The starting design is a nanobody that lays its three binding loops against a HIT domain-containing protein from an Actinomycetes bacterium. All structures and binding effects described here are computed, not measured.

Target: MPDECLFCKLVREGEHVGKTDGFVAIRDANPKAETHLLVLPERHVDTFRDVAAFPPHEAKRMLDFVAETARDAGLSDYRVVVNVGERAGQTIFHLHWHVLGGRVSGMPV

Starting nanobody: QVQLVETGGGLVQPGGSLRLSCTASGFTIRHAQVTWYRQAPGKQRELVAVISRNGGRTNYTDSVRGRFTISRDNTKNMVYLQMNSLKPEDTAVYYCNVYPLVSWGQGTQVTVSS

The predicted pose of the binder on its target:
């Protein structure tokens, strides 16, 4: 659908490395670390500023899924990053969490 | 199928102008910052110009500032690069992209020679 954002499309039709109710994990197409995953909600929320859009149970499930995604990828040590706004490096305005493990090639991702 | 297609390249004389187009299909670009890149033979791909999702912010690499203008039309799902005062060093294959994106397009060749 031409009005669908890239991440909405990848949530719906893309290859997922993990999924829970309301959230998916995908690989970053331009990885900045040996393991670089993105966790994103199925609902379109522009930025971290807008997290109030999530009911408390859903917000908890999001945080738990970020940690679960790292664990399922075999990461014991990792970085979790959310870029908020264009000047902070956010290029796609659909909330997404970076999970970075192994050798990191660029920051702040 | 998610796709970005670059068009509008060609052969021009120094001082000439070209307008490149980046057409997105399979998704809307209205939620994304879009970047034009270029790659000259034997060199790494370099950033040329960046435009915010609503067009309110643009930025350019120093070598093209004042000569190139990036713009977008979200209703047509397109981004443009107006290239004026072209120089031989602007010769390259030009690509547009949206981070993160699965793959690069074919690009469009720009050749500036007398």

Numbering is sequential along each chain, rather than by an antibody scheme, and residues belong to the nanobody unless assigned to the target. CDR1 rests on the target's N-terminal stretch, with Thr28, His31 and Gln33 forming backbone hydrogen bonds to target Glu4, Phe93 and Thr91, respectively. CDR2 reaches target Asp46, Glu86 and Arg87, while CDR3 meets target Leu6, Asn30, Thr91 and Ile92. Each step mutates the working design, the best so far, which is initially this one.

## Step 1: Arg53 and Arg57

With R53G and R57Q, the complex is predicted to form less readily. In CDR2, Arg53 forms a salt bridge with target Asp46 and packs against target Phe93, while Arg57 lies near the like-charged target Arg87. The mutant cannot be placed confidently, but losing the side chain at 53 may outweigh any relief from repulsion.

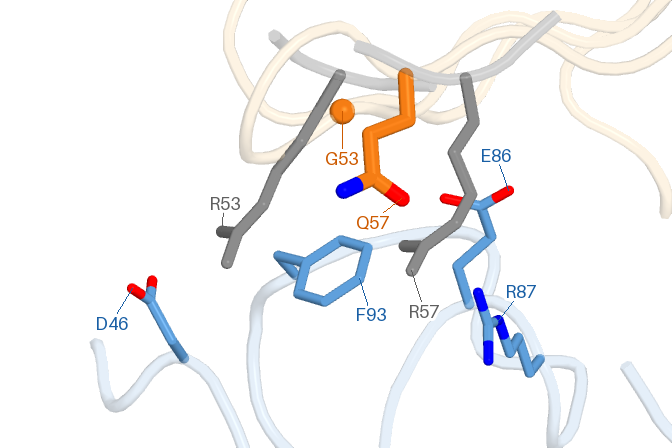
R53G and R57Q near target Asp46, Glu86, Arg87 and Phe93, with old side chains gray, new ones orange and target residues blue. The close-ups each come from a single predicted structure, whose polar contacts are dashed; the text goes by what most predictions agree on, which may be fewer bonds.

## Step 2: Phe27 and Arg53

The F27Y/R53G variant is expected to bind less avidly than the working design. Phe27 in CDR1 makes a hydrophobic contact with target Leu6, and tyrosine adds a polar hydroxyl to that ring. No reliable pose emerges. R53G recurs here, making it a suspect, though it is never tested alone.

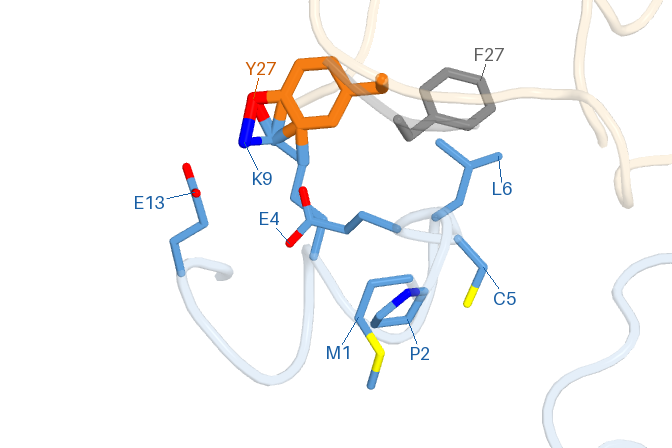
F27Y near target Cys5, Leu6 and Lys9.

## Step 3: Thr28 and Val98

Predicted binding after T28V and V98E is worse than before. Thr28 lies against target Asp3 and Glu4, and Val98 in CDR3 against target Ile92. The mutant's placement is uncertain, but removing a hydroxyl beside acids and putting a charge beside isoleucine could each be costly.

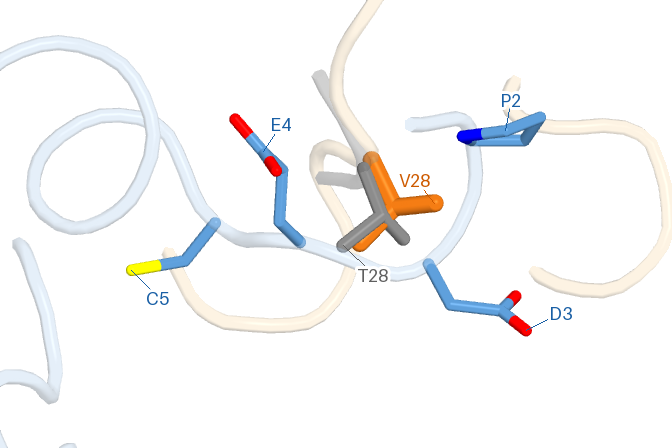
T28V near target Asp3 and Glu4.

## Step 4: Thr28 and His31

If the nanobody takes T28F and H31Y, the complex is expected to form less readily. Both residues anchor CDR1 through their backbones, and His31 also touches target Cys5 and His44. Larger rings might disturb this fit, but without a dependable pose the cause stays open.

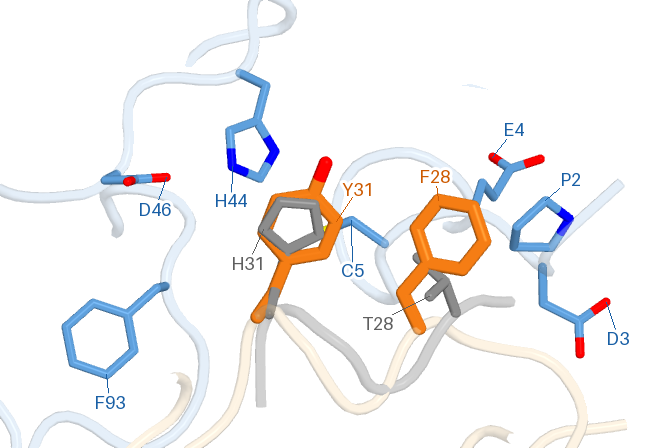
H31Y and T28F near target Asp3, Glu4, His44 and Phe93.

## Step 5: Pro100 and Leu101

The P100N/L101S variant is predicted to bind about as well as the working design. In CDR3, Pro100 only grazes the target, whereas Asn100 meets target Phe7 and hydrogen bonds to target Asp28. The small Ser101 gives up leucine's contact with target Leu6. Gain and loss may cancel, and the starting design stays.

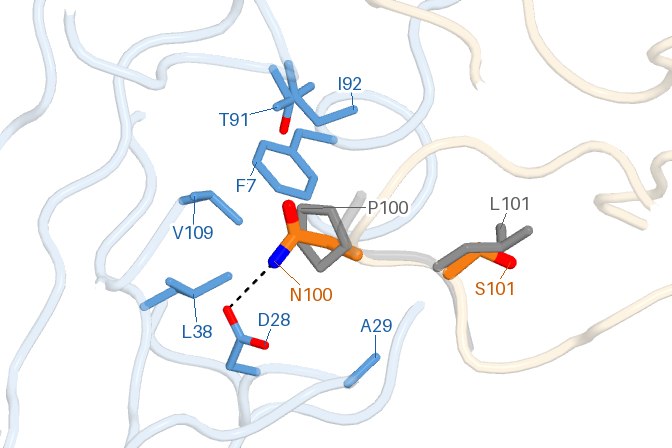
P100N and L101S near target Phe7, Asp28 and Ala29.

## Step 6: Phe27 and Val102

After F27L and V102M, modelled binding is weaker. Val102 in CDR3 has no lasting target contact, so suspicion falls on the loss of Phe27's ring against target Leu6. The model cannot settle on a pose to check this.

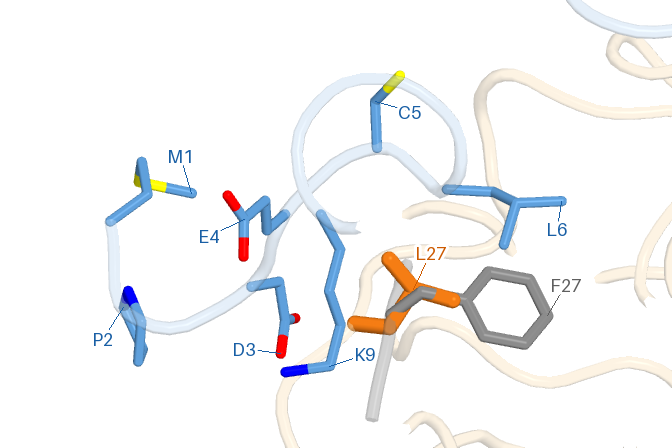
F27L near target Cys5, Leu6 and Lys9.

## Step 7: Gly26 and Arg53

With G26E and R53H, the complex is predicted to form more readily. Gly26 in CDR1 scarcely reaches target Lys9, but Glu26 lies against it and forms a salt bridge. His53 gives up arginine's bonds to target Asp46 and Glu86 yet still packs on target Phe93, as glycine could not. Elsewhere, Arg57 gains contact with target Glu86, while Val2 and Leu101 leave target Leu6. Both mutations enter the working design.

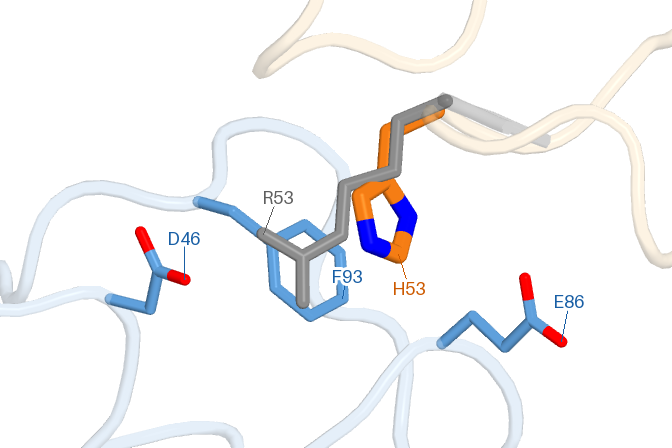
R53H near target Asp46, Glu86 and Phe93.

## Step 8: Phe27 and His31

The F27L/H31S variant is expected to bind far less avidly than the working design. Phe27 covers target Leu6, and His31 now nestles against target Cys5, His44 and Phe93, hydrogen bonding to the histidine. No trustworthy pose results, but removing both rings plausibly leaves CDR1 too little packing surface.

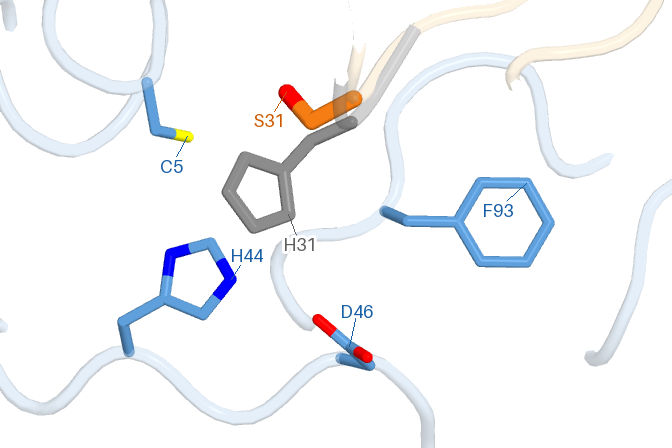
H31S near target Cys5, His44 and Phe93.

## Step 9: Phe27 and Ser52

Computed binding after F27R and S52P is much worse. Arginine replaces the hydrophobic partner of target Leu6 with a charge. In CDR2, proline removes the hydroxyl through which Ser52 bonds to target Glu86, and it restricts the backbone. Either could be responsible, since the mutant's position is unresolved.

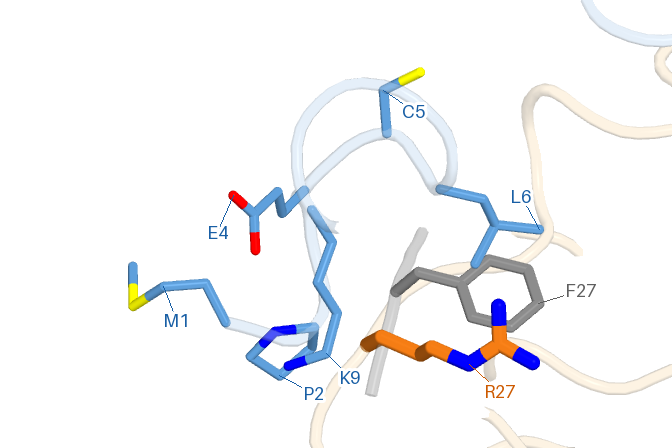
F27R near target Leu6 and Lys9.

## Step 10: His31 and Asn54

Given H31Y and N54S, the complex is expected to form more readily. Tyr31 loses histidine's hydrogen bond to target His44 but preserves its packing and its backbone bond to target Phe93. In CDR2, Asn54 has no steady partner, whereas Ser54 hydrogen bonds to target Glu86, as His53 now does too. Tyr99 gains a backbone bond to target Thr91, while Val98 and Leu101 slip off target Ile92.

Both mutations are kept. Tyrosine can evidently fit at 31, so the result of step 4 may reflect T28F or the earlier background.

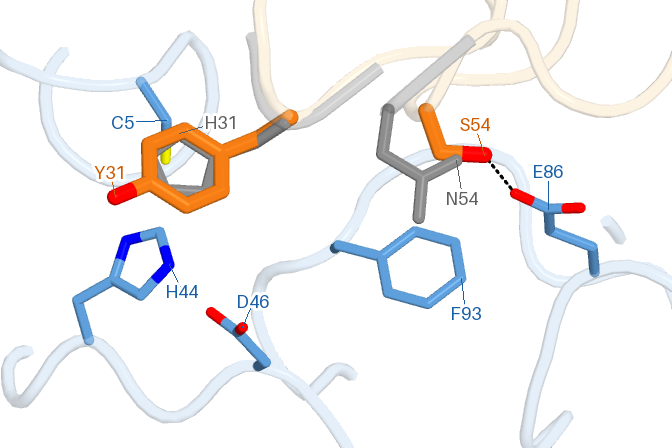
H31Y and N54S near target His44, Glu86 and Phe93.

## Step 11: Arg57 and Pro100

The R57L/P100A variant is predicted to bind more avidly than the working design. Leu57 keeps arginine's packing against target Glu86 and Arg87, losing a salt bridge with the former but also the repulsion from the latter. Ala100 trades proline's contact with target Ile92 for one with target Phe7, and Tyr99 lets go of target Thr91 and Val109. Charge relief and a more pliable CDR3 may both help, and both mutations are carried forward.

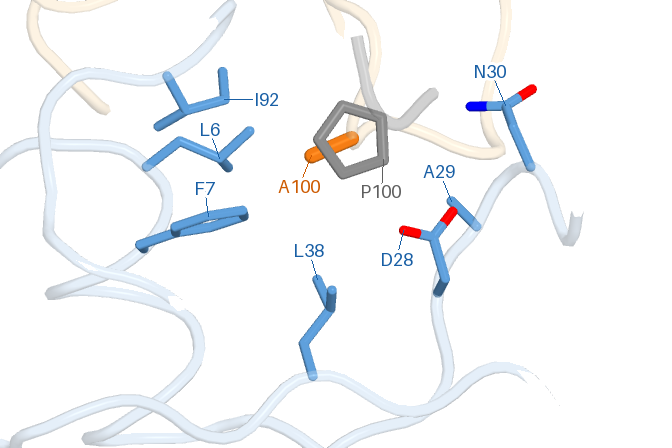
P100A near target Phe7 and Ile92.

## Step 12: His53 and Ser54

After H53Q and S54H, predicted binding is far weaker. The original side chains both hydrogen bond to target Glu86, but their replacements do so only through the backbone. Gln53 still touches target Phe93 and adds bonds to the backbone of target Gln90 and Thr91. These apparently cannot replace the side-chain grip on the glutamate.

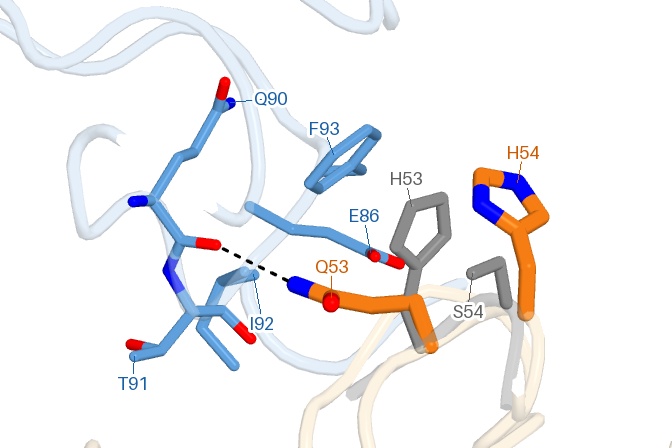
H53Q and S54H near target Glu86, Gln90, Thr91 and Phe93.

## Step 13: Gln33 and Tyr99

With Q33D and Y99E, the complex is predicted to form less readily. Asp33 retains glutamine's contacts with target Thr91. In CDR3, Glu99 gains a salt bridge with target Lys32 but loses tyrosine's hydrogen bond to target Asp28 and its packing there and on target Asn30. An acid is probably a poor substitute for a hydrogen-bond donor beside aspartate.

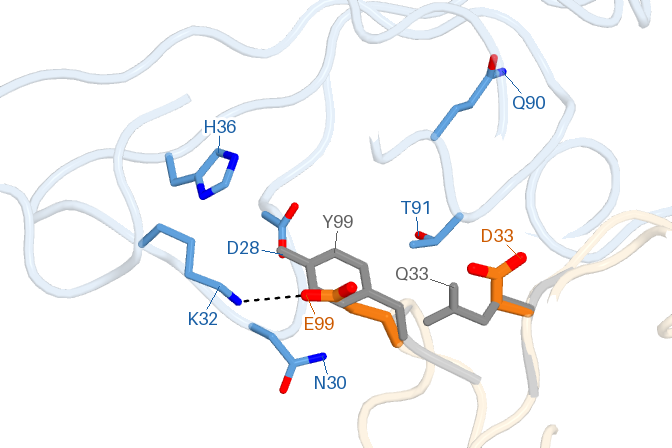
Y99E and Q33D near target Asp28, Asn30, Lys32 and Thr91.

## Step 14: Ser52 and Ser54

The S52A/S54L variant is expected to bind much less avidly than the working design. Both serines donate hydrogen bonds to target Glu86, which neither nonpolar side chain can do. Ala52 hardly reaches it, Leu54 finds no stable partner, and Leu57 comes away from target Glu86 and Arg87. His53 gains a backbone bond to the glutamate, seemingly too little compensation.

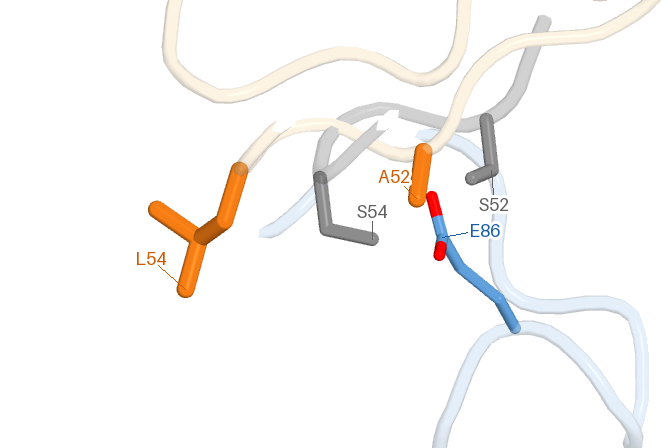
S52A and S54L beside target Glu86.

## Step 15: Leu57 and Leu101

Modelled binding after L57Q and L101Y is worse than that of the working design. The polar Gln57 only brushes target Glu86 and Arg87, where leucine packs. Tyr101 leaves target Leu6 for target Phe7, Asp28, Ala29, Leu38 and Ile92, hydrogen bonding to the aspartate. Its broader reach may be outweighed by the loss at 57, or may itself strain CDR3.

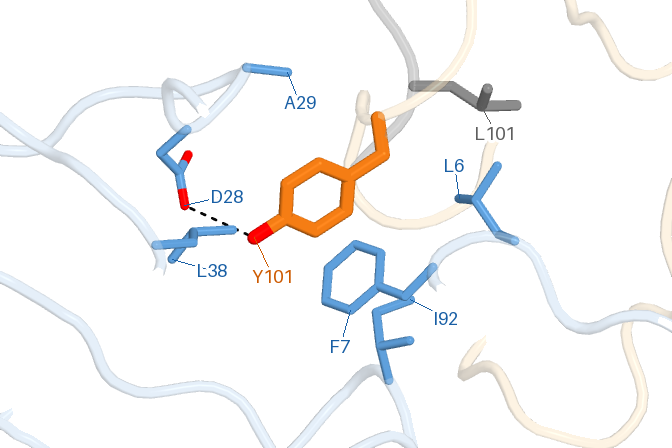
L101Y near target Leu6, Phe7, Asp28 and Ile92.

## Step 16: Phe27 and Val102

If the nanobody takes F27M and V102Y, the complex is expected to form less readily. Met27 touches target Leu6 as phenylalanine does, and Tyr102 touches target Ala29 as valine now does. These unchanged partners do not explain the decline, though a rigid ring at 27 may support CDR1 better.

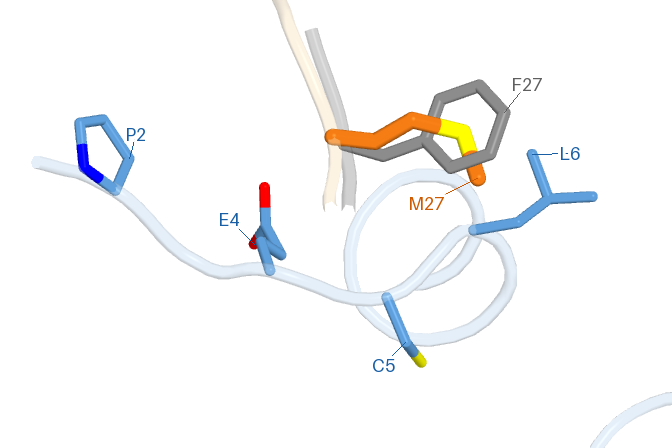
F27M near target Cys5 and Leu6.

## Step 17: Glu26 and Thr28

The E26R/T28I variant is predicted to bind less avidly than the working design. Glu26 rests against target Lys9, and arginine brings a like charge beside it. Ile28 keeps the backbone bond to target Glu4 and extends its packing from target Asp3 to target Pro2 and Glu4. Repulsion is a plausible cause, though isoleucine may also suit this acidic stretch poorly.

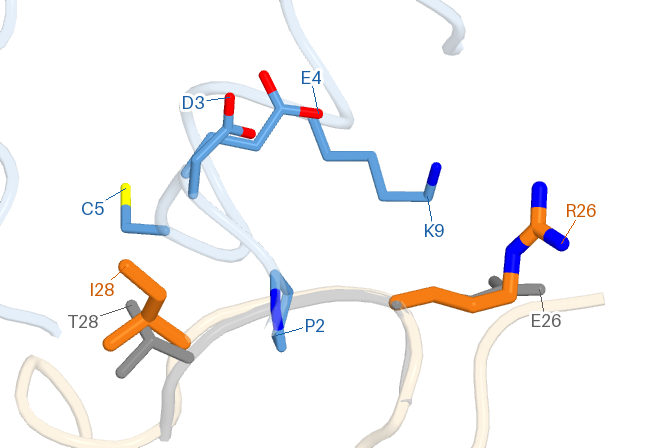
T28I and E26R near target Pro2, Asp3, Glu4 and Lys9.

## Step 18: Leu57 and Ala100

After L57I and A100P, predicted binding is weaker. Ile57 keeps leucine's partners, target Glu86 and Arg87. The restored proline meets target Asn30 instead of alanine's partner, target Phe7. This suggests that the Phe7 contact is useful, although isoleucine's different branching could also matter.

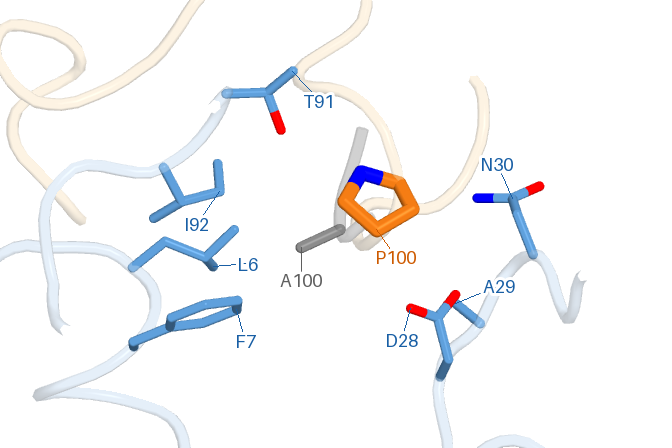
A100P near target Phe7 and Asn30.

## The resulting design

The best design is the one from step 11, carrying G26E, H31Y, R53H, N54S, R57L and P100A. It has a confidently modelled interface and is predicted to bind far better than the start.

Final nanobody: QVQLVETGGGLVQPGGSLRLSCTASEFTIRYAQVTWYRQAPGKQRELVAVISHSGGLTNYTDSVRGRFTISRDNTKNMVYLQMNSLKPEDTAVYYCNVYALVSWGQGTQVTVSS

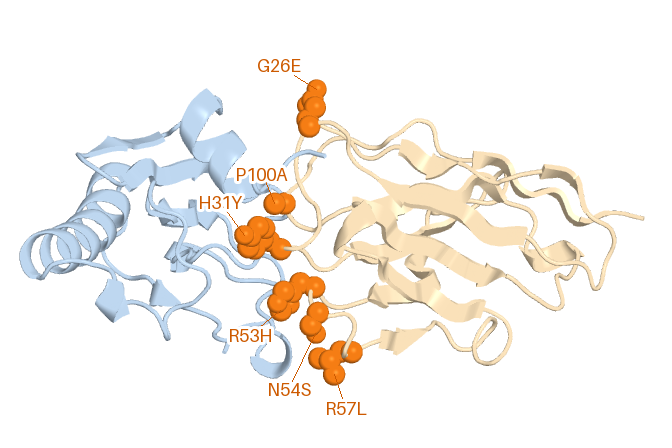
The whole final complex, with the target pale blue, the nanobody pale orange and side chains that differ from the start as orange spheres.

Because mutations come in pairs, the preferences of individual positions remain inferences. In CDR1, the predictions favor glutamate at 26 beside target Lys9, phenylalanine at 27 on target Leu6, threonine at 28 along the acidic N-terminus, and an aromatic ring at 31 against target Cys5, His44 and Phe93. Backbone bonds from 28, 31 and 33 hold this loop to the target.

In CDR2, they favor Ser52, His53 and Ser54 as hydrogen-bond donors around target Glu86, with His53 also covering target Phe93 and an uncharged leucine at 57 against target Arg87. In CDR3, they favor tyrosine at 99 on target Asp28 and Asn30, alanine at 100 against target Phe7, and leucine at 101 on target Leu6.

They argue against positive charges beside target Lys9 or Arg87, an acid at 99, glycine at 53, replacing Phe27 and, especially, removing the side-chain hydrogen bonds to target Glu86.